Target, the TusB protein of Enterobacterales: MLHLLIHSPFKCDFNALLRMLAGGDDVLLLQDGVLAALVESHSLNCLLEKDISLHVLREDVVARGLSAQISPKAGMVSYTDFVALTVKHPKQMTW

Starting binder, an 82-residue minibinder: GNILLDKAVKIAKKAEKEGFRIYKKEFRELLKELKEKIKDSKEKELKVLVENYGNDNEDNQIIMAEFLKQPIFVKYFEKVLN

Predicted complex (target, then binder):
């Protein structure tokens, strides 16, 4: 399943997202959701403990001036990569 | 260009500046029309994008609005709609 986090992890039910994650899922952080990939953050540590692939949308990181604060453990992706993730997964959930 | 697509792009840009809630209903109707116009297209990626993000879910519509601000995807839509 593809999980899309578009709201800040501080302003949504982030624990519900964590409970829904299964092995092999992709998580894409976009909009204010990119805050979940800040280096050494609690949100990032929680995501990295799951058996998932973590991605962050480059355009949203740049728009917020966060390029230096995003963990290299989150894969930086383009809108073209976003399309590939969407096609890869028959089911998607947006948070 | 395409009149329907141009309206959708304008709404997406206005929603960024003024708030998505103000334009939610108008954008939803434009997305329904876009979905109908591409339903028989061979372009699988475009159909998947509109099916997944052009629905009645507000968060998905925000995602679709962001795609419509990307010149590469606007050009892709134009090619399919023309």
């Amino acid at each position: 399943m593809l999980h899309l986090l578009i709201h800040s992890p501080f302003k949504c039910d982030f624990n519900a997202l964590l409970r829904m994650l299964a092995g092999g899922d992709d998580v894409l952080l976009l909009q204010d959701g990119v805050l979940a990939a800040l280096v050494e953050s609690h949100s990032l540590n929680c995501l990295l403990e799951k058996d998932i692939s973590l991605h962050v949308l480059r355009e949203d990181v740049v728009a917020r001036g966060l390029s230096a604060q995003i963990s290299p453990k989150a894969g930086m992706v383009s809108y073209t990569d976003f399309v590939a993730l969407t096609v890869k997964h028959p089911k998607q959930m947006t948070w | 260009g395409n009149i329907l697509l141009d309206k959708a792009v304008k709404i997406a840009k206005k929603a960024e500046k003024e708030g998505f809630r103000i334009y939610k209903k108008e954008f939803r109707e434009l997305l329904k029309e876009l979905k109908e116009k591409i339903k028989d297209s061979k372009e699988k990626e475009l159909k998947v994008l509109v099916e997944n993000y052009g629905n009645d879910n507000e968060d998905n519509q925000i995602i679709m609005a962001e795609f419509l601000k990307q010149p590469i995807f606007v050009k892709y839509f134009e090619k399919v709609l023309n």

The target site combines a helical face (Y79, F82, V83, T86, V87), strand residues (L4, Q92, T94) and loop residues (I6, H7, L30, Q31). The binder meets it mainly with helices 3 and 4. All structures and binding outcomes here are model predictions, not assay measurements. Each trial changes the baseline, the best design so far.

Are the binder changes L49V and F67N expected to increase affinity? No; a large decrease is expected. In the baseline, L49 in helix 3 rests on target V83, and F67 in helix 4 covers target Y79, F82 and V83. The variant has no reliable pose. Both replacements are smaller and asparagine is polar, so either could leave this hydrophobic patch poorly covered.

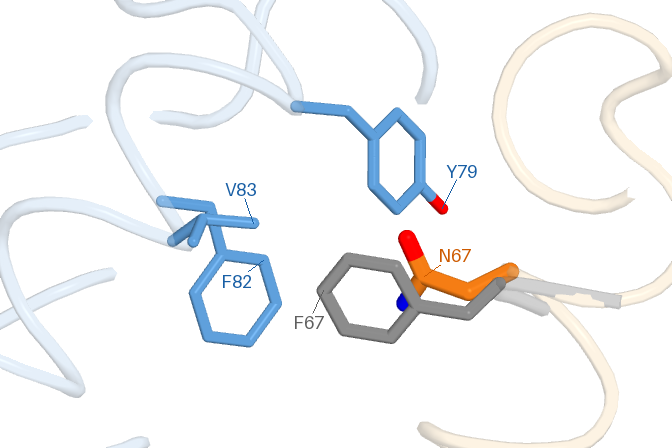
F67N, laid onto the earlier pose beside target Y79, F82 and V83, with the old side chain gray, the new one orange and target residues blue. In every panel, a dashed line is a polar contact in that particular model; the discussion ignores those that don't recur across predictions.

Is Y53H with F73W predicted to be affinity-enhancing, affinity-reducing or affinity-neutral? Strongly affinity-reducing. Binder Y53, in helix 3, lies against target L4, F82, T86 and Q92, hydrogen-bonding to the last two; F73, in helix 5, touches target Y79 and V83. No convincing complex remains. Histidine may fall short, or tryptophan may crowd its neighbours.

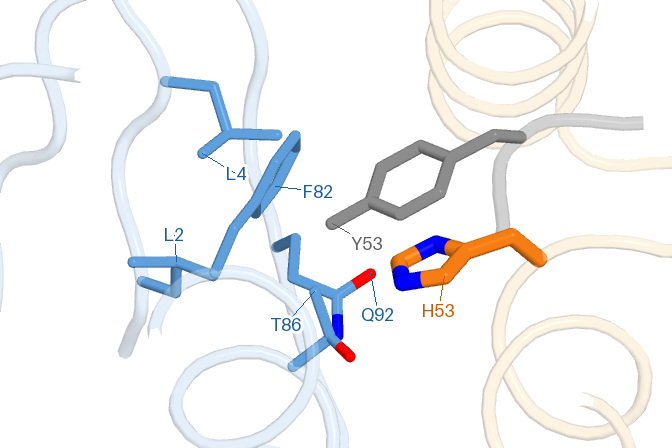
Y53H near target L2, L4, F82, T86 and Q92.

Is the variant with E66G and I72E modelled as a stronger or weaker binder than the baseline? A stronger one, and it becomes the baseline. Binder E66, in helix 4, touches target Q31 but sits near the like-charged target D60. Glycine only grazes target Y79, while binder I62 gains contact with Q31. Position 72, in helix 5, makes no steady contact either way. Relief of charge repulsion is plausible, though neither change is tested alone.

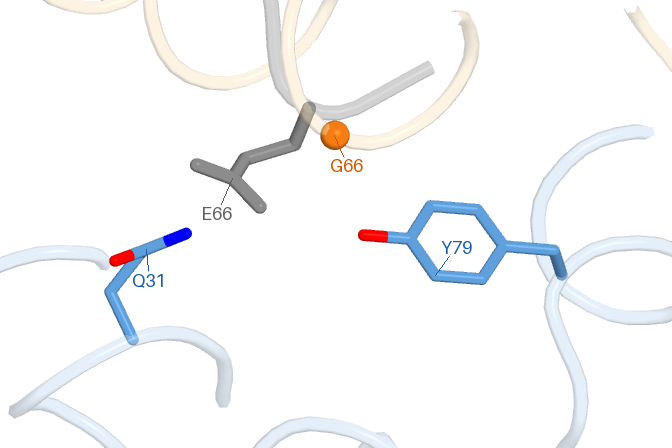
E66G near target Q31 and Y79.

Do L49K and F67Y render the binder less effective in the model? Yes, far less effective. Their predecessors both contact target V83, and the variant cannot be placed with confidence. Lysine brings a charge and tyrosine a hydroxyl, either of which may be costly to bury against nonpolar side chains.

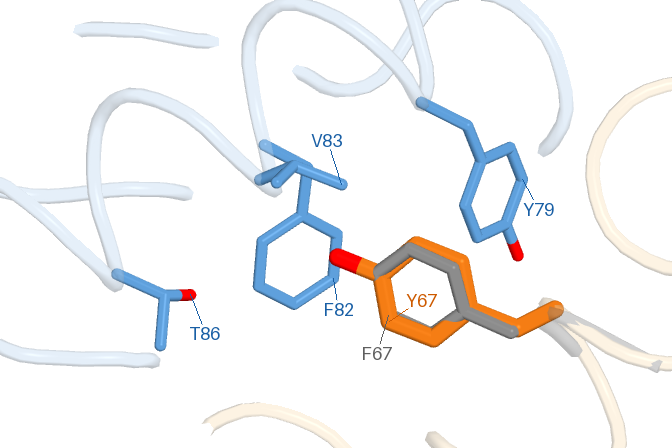
F67Y, laid onto the earlier pose beside target Y79, F82, V83 and T86.

Should I expect E45H with G66F to boost binding? No, expect a steep decline. Binder position 45, in helix 3, shifts from target V83 to V87. The new F66 reaches target L57, Y79 and F82, and binder I63 gains L4. However, binder V48, L49 and Y53 lose contact with target T86, V83 and F82, respectively, suggesting that helix 3 is displaced.

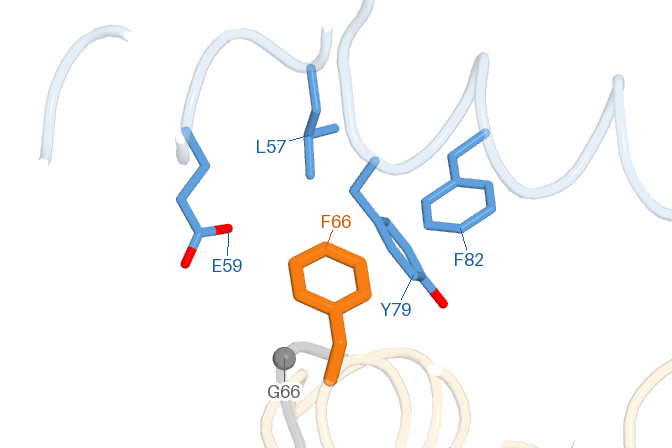
G66F near target L57, E59, Y79 and F82.

Are N52E and F73R expected to increase affinity? No; a sharp decrease is expected. Binder N52, in helix 3, lies against target T86 and Q92, and F73 against Y79 and V83. With both replaced, the pose becomes uncertain. Each change puts a charge beside uncharged target residues, which may be unfavorable.

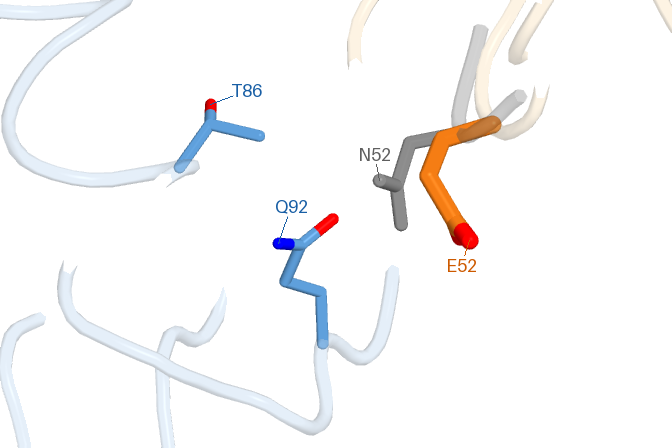
N52E, laid onto the earlier pose beside target T86 and Q92.

Is I22K predicted to enhance affinity, reduce it or leave it alone? To enhance it, so this change is carried forward. Binder position 22, in helix 2, has no steady target contact as either residue, and binder V48 loosens its contact with target T86. The contacts do not explain the gain.

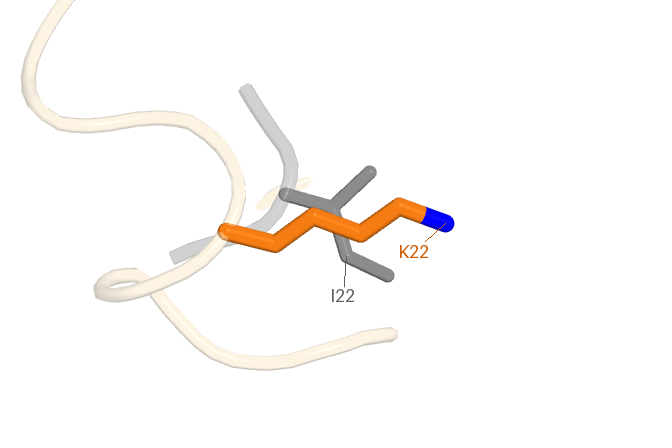
I22K, with no target residue close enough to be drawn.

Do V48I and I63V give a stronger or weaker predicted binder? A stronger one, and both join the baseline. Binder V48 only brushes target T86; isoleucine brushes V87 too. In helix 4, binder I63 contacts target L4, I6, L30 and F82, whereas valine keeps only L4 and F82. Binder N52 also eases away from target Q92. The smaller side chain may seat better, but the credit cannot be divided.

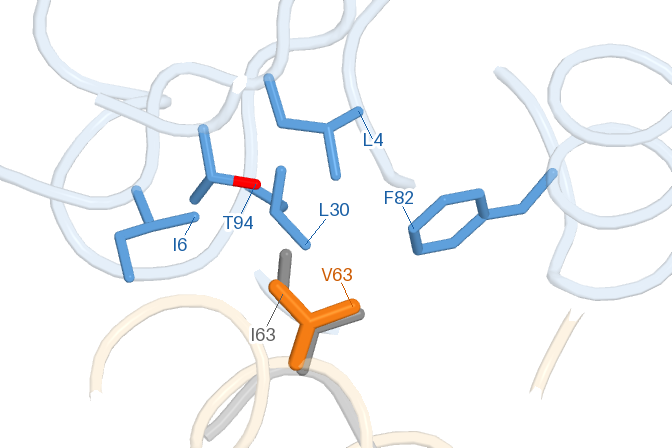
I63V near target L4, I6, L30, F82 and T94.

Does Y53S make the binder less effective in the prediction? Yes, much less. The binder's tyrosine spans target L4, F82, T86 and Q92 and hydrogen-bonds to T86; serine yields no dependable pose. It retains a hydroxyl, but presumably lacks the reach and ring surface this position needs.

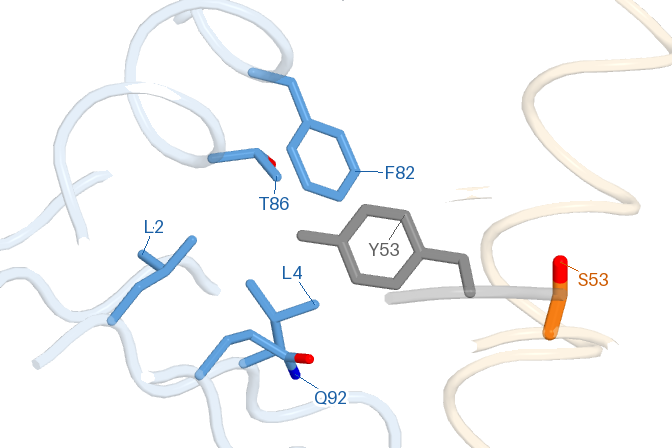
Y53S, laid onto the earlier pose beside target L2, L4, F82, T86 and Q92.

Should I expect a boost from F67A? No, expect a large decline. Alanine keeps target Y79 but loses F82 and V83. Binder L49 also loses target V83 and T86, and Y53 its hydrogen bond to T86. Binder E45, I48 and N52 gain contact with target V83, T86 and Q92, respectively, without compensating. The ring appears to anchor the surrounding interface.

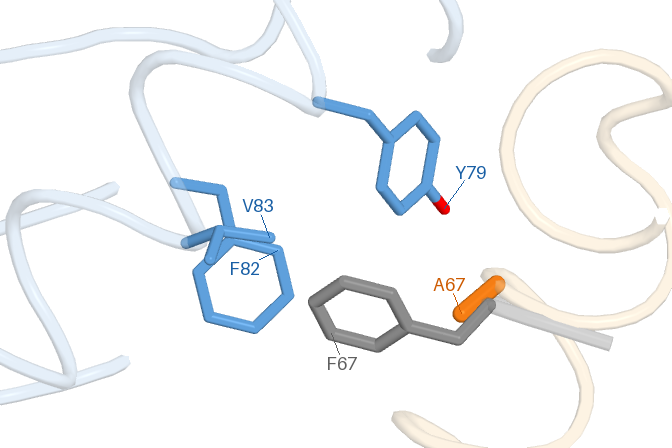
F67A near target Y79, F82 and V83.

Is G66F alone expected to increase affinity? No; a large decrease is expected. In the current baseline, the backbone of binder G66 hydrogen-bonds to target Y79. With phenylalanine, no trustworthy pose emerges. Together with the earlier G66F trial, this suggests that a bulky ring obstructs the close approach of helix 4.

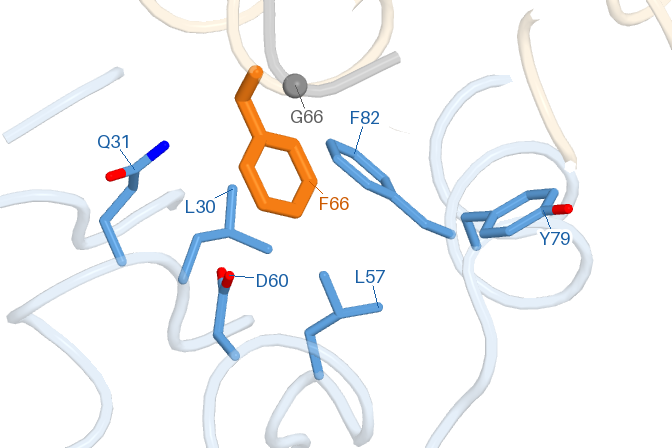
G66F near target L30, Q31, L57, D60, Y79 and F82.

Does F67M with Q70K raise, lower or preserve predicted affinity? It lowers it greatly. Binder F67 and the loop residue Q70 both lean on target Y79, and the variant has no well-defined pose. Methionine is hydrophobic but lacks a flat ring, while lysine adds a charge; either could be responsible.

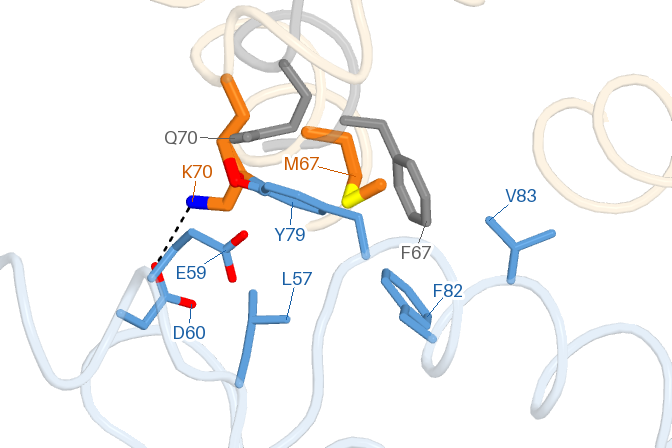
F67M and Q70K near target L57, E59, D60, Y79, F82 and V83.

Is the N52H variant modelled as stronger or weaker than the baseline? Far weaker. Binder N52 now only skims target T86 and Q92. Histidine settles against Q92, and binder Y53 gains a hydrogen bond to it. These added contacts leave the decline unexplained.

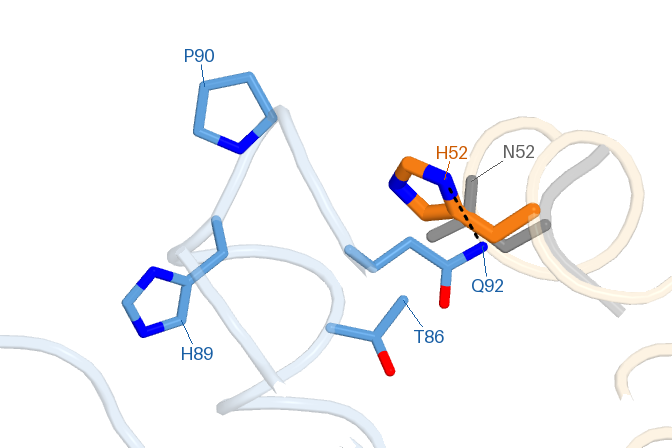
N52H near target T86, H89, P90 and Q92.

Does I62L render the binder less effective in the model? No; it is about equally effective, and the baseline stays. Binder I62, in helix 4, contacts target I6 and Q31. Leucine keeps I6 and makes a backbone hydrogen bond to Q31, while binder E45 loses target V87. Similar size and hydrophobicity probably make the two interchangeable.

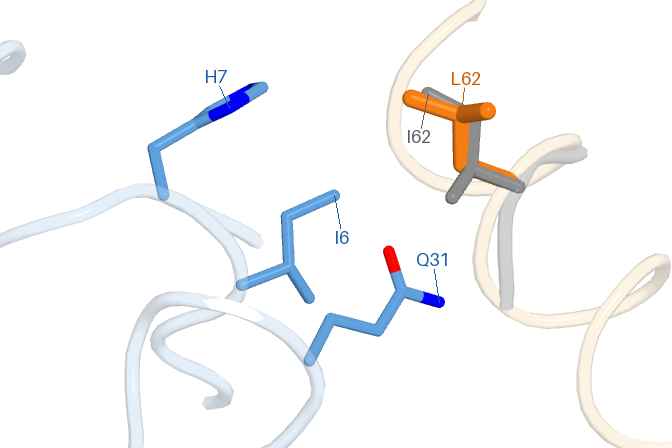
I62L near target I6, H7 and Q31.

Should I expect Y53T with D59L to boost binding? No, expect a severe decline. Binder D59, in helix 4, touches target I6, H7 and T94 and hydrogen-bonds to H7. The variant lacks a credible pose. Leucine's side chain cannot form that bond, but losing the Y53 ring might suffice by itself, as it does with serine.

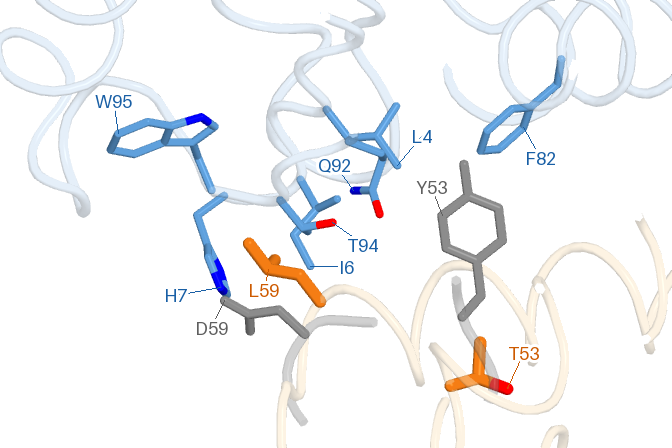
D59L and Y53T, laid onto the earlier pose beside target L4, I6, H7, F82, Q92, T94 and W95.

Are I62L and F67I expected to increase affinity? No; a large decrease is expected. Binder L62 behaves as before. I67 keeps target Y79 and F82 but misses V83, although binder E45 gains V83 and F73 gains Y79 and V83. Since I62L alone is about neutral, F67I is the likely cause: a branched side chain seems a poor substitute for the ring.

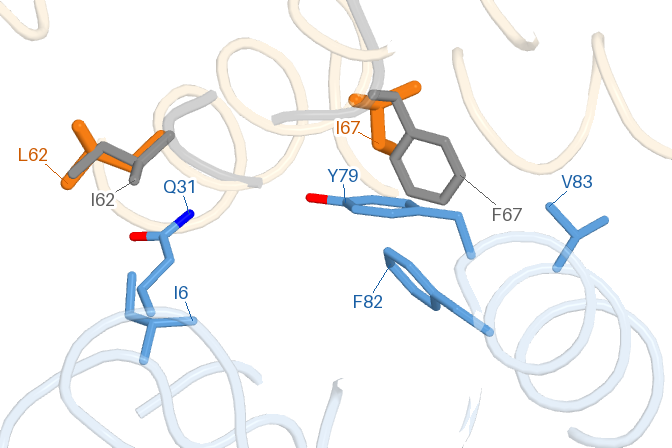
F67I and I62L near target I6, Q31, Y79, F82 and V83.

The best design carries I22K, V48I, I63V, E66G and I72E, and is predicted to bind far better than the start, with a confidently modelled interface: GNILLDKAVKIAKKAEKEGFRKYKKEFRELLKELKEKIKDSKEKELKILVENYGNDNEDNQIVMAGFLKQPEFVKYFEKVLN

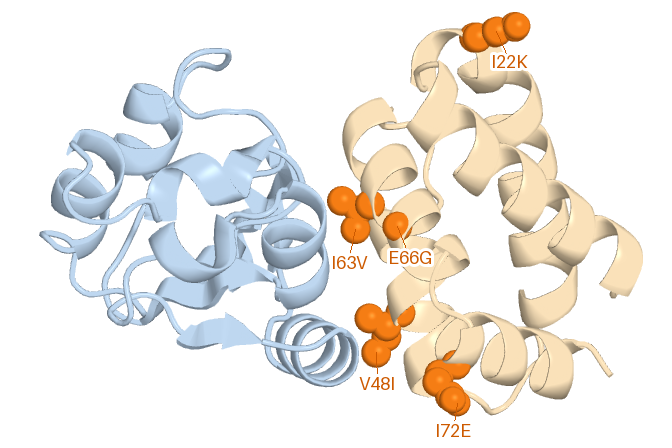
The final complex, with the target pale blue, the binder pale orange and side chains that differ from the start as orange spheres.

The predictions favor two aromatic anchors on the binder: Y53, covering target L4, F82, T86 and Q92 with a hydrogen bond to T86, and F67, covering target Y79, F82 and V83. Around them sit binder L49 on target V83 and T86, V63 on L4 and F82, and isoleucine or leucine at 62 beside I6. Glycine at 66 suits a close approach to target Y79. Binder D59 and N60 supply hydrogen bonds to target H7 and T94, though neither is tested alone.

The predictions disfavor shrinking either anchor, a bulky ring at 66 and histidine at 52. Less certainly, they argue against an acidic side chain near target D60 and charges against the hydrophobic patch. Extra contacts alone do not ensure better predicted binding.